# A helical minibinder against a Pasteurellaceae abortive infection protein

The starting design is a 92-residue minibinder whose three helices sit along a largely helical patch of its target, an abortive infection bacteriophage resistance protein from Pasteurellaceae.

Target sequence: MKPQKIWKSFQEQLDLLDERELVIEDKKNALGYLKKIGYYRLSGYLYSFRQIDEENPKNRLDNFISGSRFEDVKALYLFDKKLRQLALDALERIEIAL

Starting binder: DEIDELKEYIKKLRKEARELKNLSKKEIDELEGRLKRAEKRLDDVEDKYKEEVKELPPQARKLAEKLYKKYLKAVDEYLDFIEEIIEKHKSQ

Computed backbone of the complex, before any changes:
Amino acid sequence: MKPQKIWKSFQEQLDLLDERELVIEDKKNALGYLKKIGYYRLSGYLYSFRQIDEENPKNRLDNFISGSRFEDVKALYLFDKKLRQLALDALERIEIAL
Amino acid sequence: DEIDELKEYIKKLRKEARELKNLSKKEIDELEGRLKRAEKRLDDVEDKYKEEVKELPPQARKLAEKLYKKYLKAVDEYLDFIEEIIEKHKSQ
């Protein structure tokens, strides 16, 4: 089932990233990861790798910064997830009701 | 993003902490011990950040630093709130 009202398959989403020059070294693995996480969640991390429009610096272009890899986006996502879990662990030391 | 989920969790924790009433000295001492252990776990978070950030590509490192600072701030603000609760009960 596709997110939103736009009818794009996971493969079509992957093809769009490739067209925008995101380096995808292992397309099968990337497809699997896209299916697991979902494009909406991944898109927040993808945005950070998009080129800045120098004429309108508040905007991002559709194309990615040269040399950006799907694995870089994945690494950032996994880093964020790990950091969140460590923060939660710290908080859980106090959570217990007295 | 993941930080928003953490912030909602902290909001829940603050609500529960406000319901703490009439804490005994033993319970205050226990809470102080838990606060100290949580602060130590934040040292582990910093160590993990330093390890993991080195493995990131340069363009992701600034983003990772920004994320780390957001997590640290969110957790530190909660720990400060817990410390206030402890001090309030000690002044009784």
């Amino acid at each position: 089932m596709k997110p939103q009202k736009i009818w794009k398959s996971f493969q079509e989403q992957l093809d769009l990233l490739d067209e925008r020059e995101l380096v995808i070294e292992d397309k099968k693995n990337a497809l699997g990861y896209l299916k697991k996480i979902g494009y909406y969640r991944l898109s927040g991390y993808l945005y950070s790798f998009r080129q800045i429009d120098e004429e309108n610096p508040k905007n991002r272009l559709d194309n990615f910064i040269s040399g950006s890899r799907f694995e870089d986006v994945k690494a950032l996502y996994l880093f964020d997830k790990k950091l969140r879990q460590l923060a939660l662990d710290a908080l859980e030391r106090i959570e217990i009701a007295l | 993003d993941e930080i928003d989920e953490l912030k909602e969790y902290i909001k829940k924790l603050r609500k529960e902490a406000r319901e703490l009433k009439n804490l005994s000295k033993k319970e205050i001492d226990e809470l102080e011990g838990r606060l100290k252990r949580a602060e130590k776990r934040l040292d582990d978070v910093e160590d993990k950040y330093k390890e993991e950030v080195k493995e990131l590509p340069p363009q992701a490192r600034k983003l990772a630093e920004k994320l780390y600072k957001k997590y640290l701030k969110a957790v530190d603000e909660y720990l400060d709130f817990i410390e206030e609760i402890i001090e309030k009960h000690k002044s009784q």

The binder covers a hydrophobic stripe running from target F79 through L83 and L91 to I94. Along the edges, binder E2, R41 and E52 form salt bridges with target R84, D89 and K82, respectively.

Nothing here comes from an experiment; structures and binding effects are all computed. Each mutant is made from, and compared with, the best design so far, called the incumbent.

## Helix 2 and its neighbours

Carrying Y9L and R41I, the binder is predicted to attach less firmly. Leucine only grazes target L88 and L91, where the tyrosine packs well. Isoleucine removes a like-charge pairing with target R93 but gives up the salt bridge to D89. Either loss could be responsible, and the starting design stays.

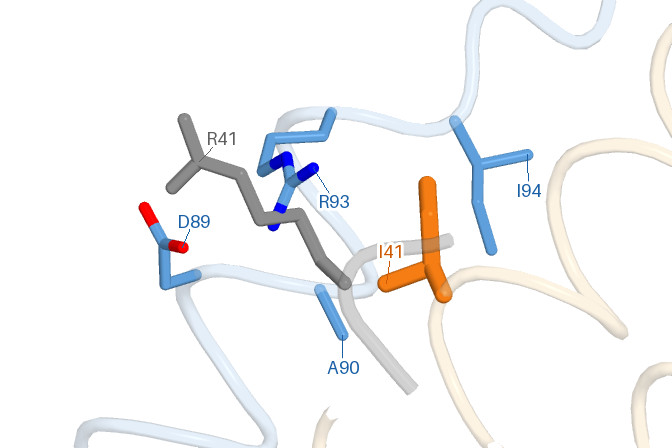
R41I beside target D89, A90 and R93, with the old side chain gray, the new one orange and target residues blue. Here and below, any dashes link polar atoms that lie close in one sampled model; the text goes by what most predictions agree on, which may be fewer bonds.

After E52G and L56Y, the binder shows a large loss in predicted affinity. In the incumbent, E52 pairs with target K82, and both E52 and L56 rest against target F79. The mutant cannot be placed reliably, so its contacts are unknown, though glycine may loosen the helix and tyrosine may crowd the loop.

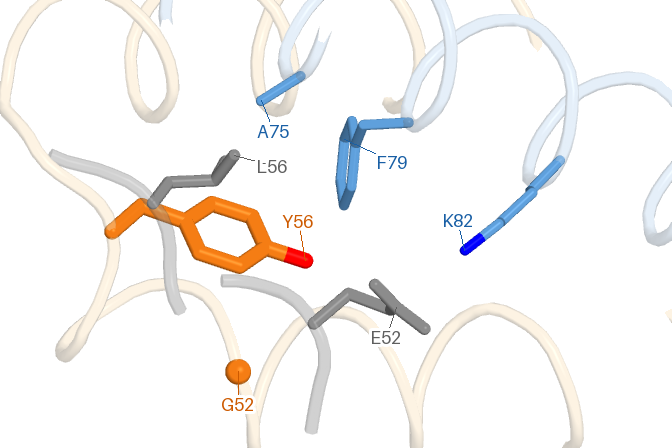
L56Y and E52G laid onto the incumbent's pose, with target A75, F79 and K82.

## Helix 3 and the adjoining face of helix 2

R37L and Y71H are expected to raise affinity greatly, and this mutant becomes the incumbent. Histidine keeps a hydrogen bond to target D80 and contact with R84, shedding the tyrosine's bond to the D80 backbone. Leucine brushes target R93, where arginine has no stable partner. A smaller ring may fit better, and removing a positive charge near R93 may help, but this pair cannot separate the effects.

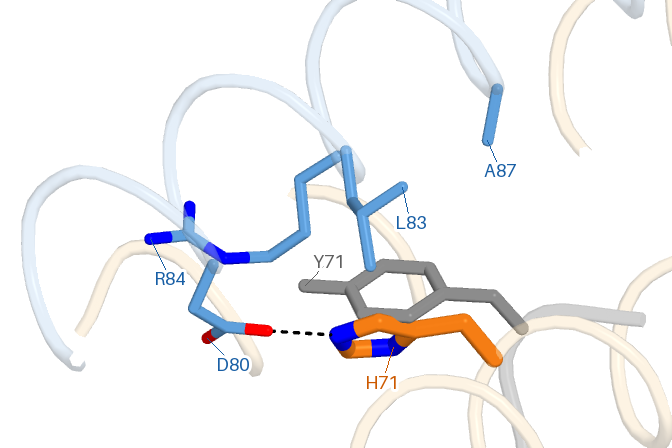
Y71H among target D80, L83, R84 and A87.

With L35Q and Q59E, the modelled binder holds on far less firmly. Position 59 trades a hydrogen bond to target S68 for contact with I65, while position 35 only skims target I94 either way. The lost bond may matter, or a polar residue at 35 may unsettle the binder's own packing.

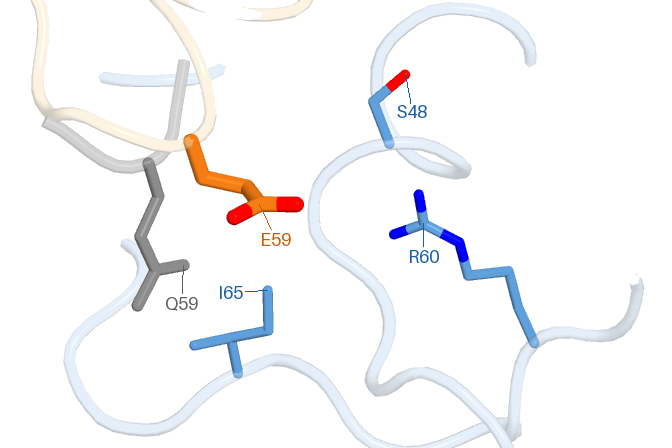
Q59E near target S48, R60 and I65, with the old binder laid onto the new pose.

After L35M and L63Q, computed affinity is about level with the incumbent, which stays. Glutamine loses the leucine's contact with target F49 but keeps L76 and adds a hydrogen bond to S48, plausibly an even trade. Methionine, like leucine, hardly reaches target I94.

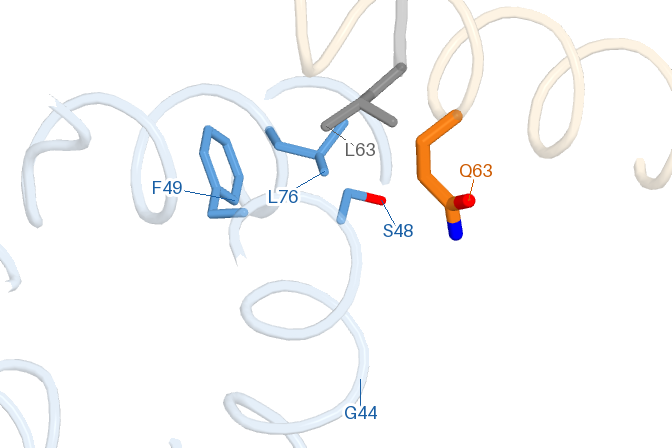
L63Q with target G44, S48, F49 and L76.

## The N-terminus and the middle of helix 2

D1R and A38G are expected to leave affinity essentially intact, and neither is kept. Position 1 loses its salt bridge to target R41 and its contact with Y40. Glycine only brushes target I94, against which alanine packs. Those contacts appear dispensable, although binder I3 now meets target Y45 and may compensate.

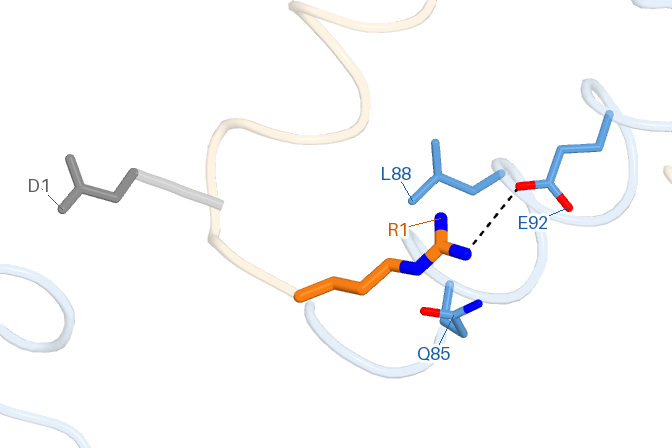
D1R with target Q85, L88 and E92, the old binder laid onto the new pose.

Carrying A38S and Y49V, the binder is predicted to attach more firmly, so both replacements join the incumbent. Serine preserves the packing against target I94 and adds a hydrogen bond to the backbone of A90. Valine stays on target F79 but releases L83, while binder Y68 gains contact with F79. The benefit could come from the new bond, the repacking or both.

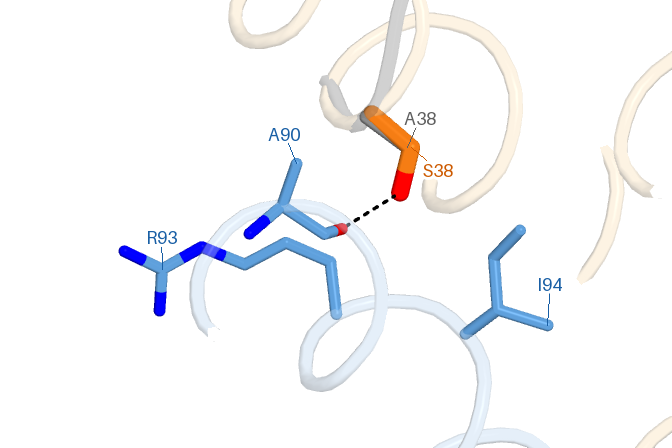
A38S beside target A90, R93 and I94.

## Helix 1 and the site around target D80

After E2N and H71Y, the binder shows a loss in predicted affinity. Asparagine exchanges the salt bridge to target R84 for hydrogen bonds to Y45 and D80. Tyrosine keeps the histidine's hydrogen bond to target D80 and also packs against that residue, so extra contact need not mean a better design.

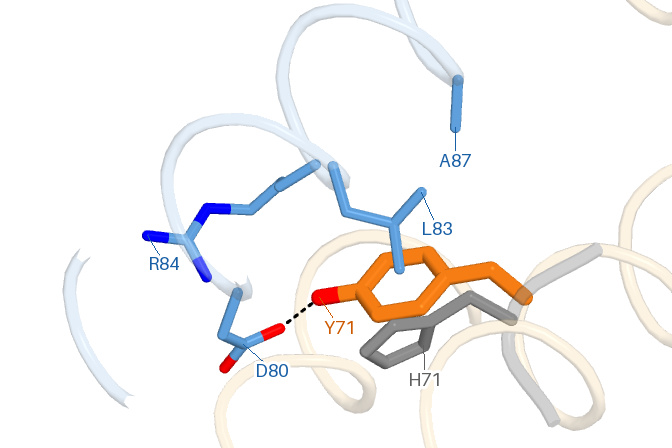
H71Y with target D80, L83, R84 and A87.

Y9K and H71Y are expected to lower affinity. Lysine turns a hydrogen bond with target E95 into a salt bridge but lets go of L91, and binder Y71 again presses against target D80. Both mutants that restore this tyrosine lose, which suggests histidine suits the site better, though neither tests it alone.

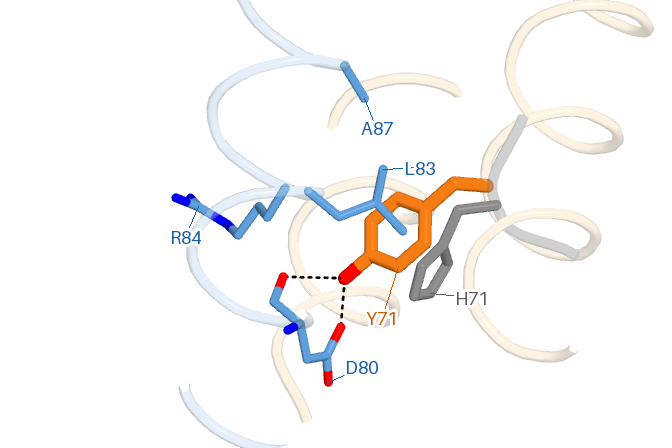
H71Y in this mutant, surrounded by target D80, L83, R84 and A87.

## Helix 3 along the hydrophobic stripe

With Y68L and L79E, the modelled binder attaches about as firmly, and the incumbent stands. Leucine retains target L83 but loses F79, which other binder residues still cover. Binder position 79 is marginal to the interface before and after, probably explaining why it accepts a charge.

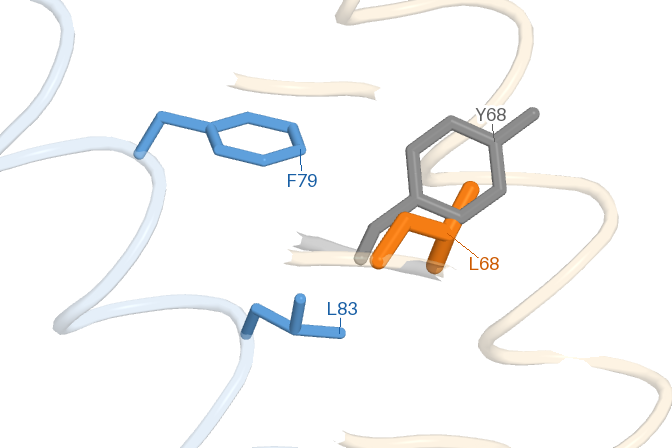
Y68L beside target F79 and L83.

After A64V and Y78V, computed affinity falls far below the incumbent's. V64 still contacts target F79, whereas V78 loses the tyrosine's hold on target L91 and I94. The missing ring is the visible change, but the branched valine at 64 could also crowd a spot that fits alanine, and binder V53 does lose contact with F79.

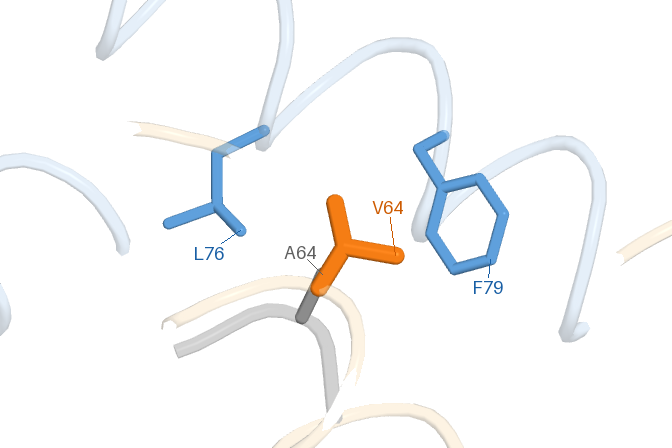
A64V next to target L76 and F79.

## Helix 1 and the target's C-terminal stretch

Y9R and R34I are expected to lower affinity sharply. Arginine loses the tyrosine's contacts with target L88, L91 and E95, while position 34 moves from target R93, I96 and A97 to I94. The pose shifts, and binder L6 and I10 lose packing too, consistent with the ring at 9 helping to seat helix 1.

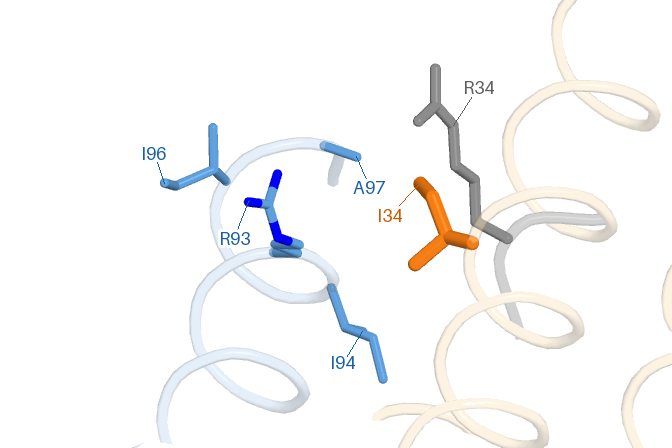
R34I among target R93, I94, I96 and A97.

Carrying E2R and Y78D, the binder is predicted to attach with roughly equal firmness, so the incumbent remains. Position 2 switches its salt bridge from target R84 to D89. Aspartate loses the ring's packing against target L91 and I94, while helix 1 picks up contacts that may compensate. Binder Y78 is therefore replaceable in this setting, casting more suspicion on A64V in the earlier pair.

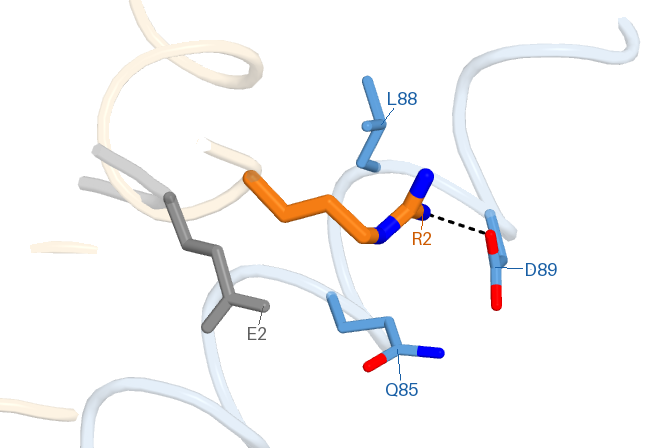
E2R with target Q85, L88 and D89, the old binder laid onto the new pose.

After E2L and L79P, the binder suffers a large loss in predicted affinity. Leucine forfeits the salt bridge to target R84, and proline gives up only faint contact with target L91 and I94. Since both positions tolerate other changes, proline distorting helix 3 is a plausible cause. Binder S38 also loses its hydrogen bond to target A90.

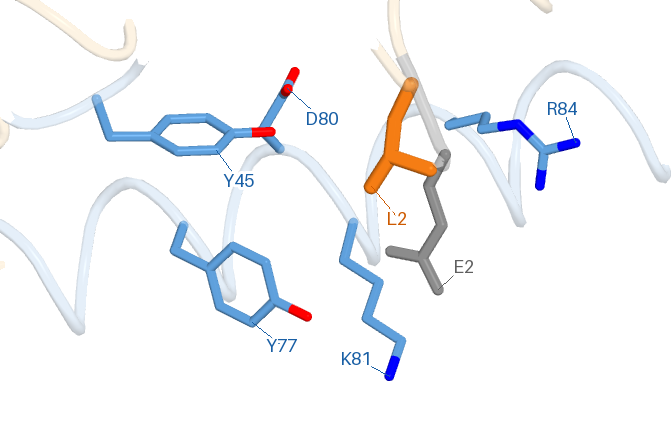
E2L near target Y45, D80 and R84.

L31A and R34Q are expected to leave affinity about where it is, and are not carried forward. Alanine still reaches target L98. Glutamine keeps target R93 and A97 while exchanging I96 for I94, so position 34 seems not to need a positive charge.

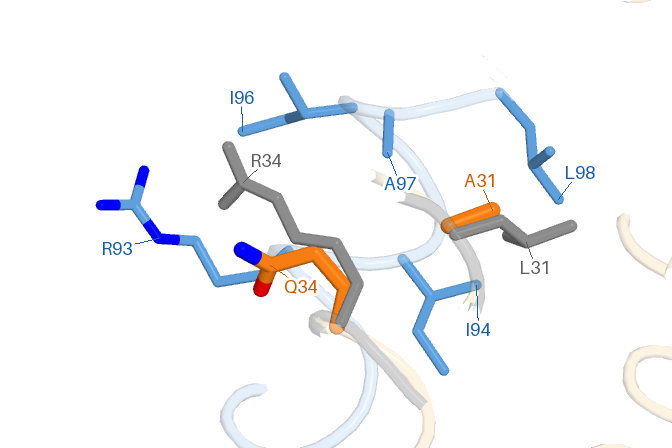
R34Q and L31A with target R93, I94, I96, A97 and L98.

With Y9W and L35M, the modelled binder holds about as firmly as the incumbent, which is retained. Tryptophan covers target L88 and L91 without the tyrosine's hydrogen bond to E95, and methionine packs more fully against target I94 than leucine does. Aromatic coverage at position 9 appears to matter more than the hydroxyl.

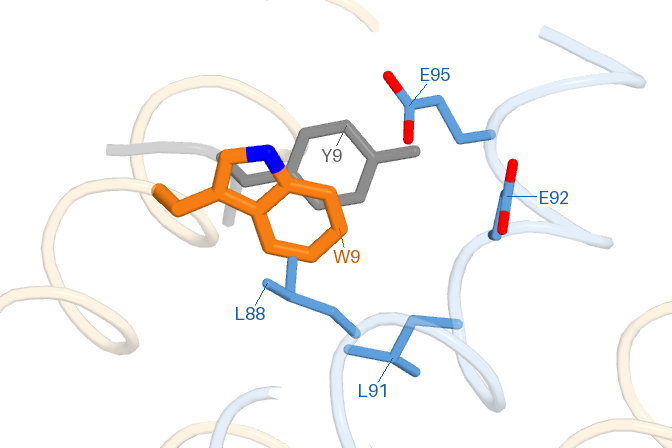
Y9W beside target L88, L91, E92 and E95.

## What this target wants

The best design overall carries R37L, A38S, Y49V and Y71H. Its interface is confidently modelled, and it is predicted to bind far better than the start.

Final binder: DEIDELKEYIKKLRKEARELKNLSKKEIDELEGRLKLSEKRLDDVEDKVKEEVKELPPQARKLAEKLYKKHLKAVDEYLDFIEEIIEKHKSQ

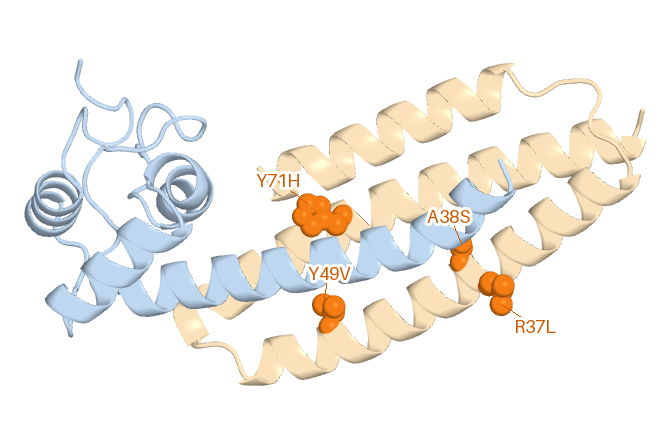
The final complex, with the target pale blue, the binder pale orange and side chains that differ from the start as orange spheres.

The predictions favor hydrophobic coverage of the target's stripe, with polar partners along its edges. Because replacements come in pairs, individual preferences remain inferences. On the binder, they point to an aromatic at 9 over target L88 and L91, histidine at 71 bonding to target D80, and serine at 38 reaching the backbone of target A90, with leucine beside it at 37. Around target F79, they favor compact binder residues, V49 and A64, alongside L56. At the rim, they support keeping binder R41 and E52 opposite target D89 and K82, and binder Q59 by the target's G67–S68 loop.

Binder positions 1, 31, 63 and 68 look more forgiving. The predictions argue against leucine or a positive charge at 9, extra bulk at 56 or 64, tyrosine at 71, and helix breakers such as glycine at 52 or proline at 79.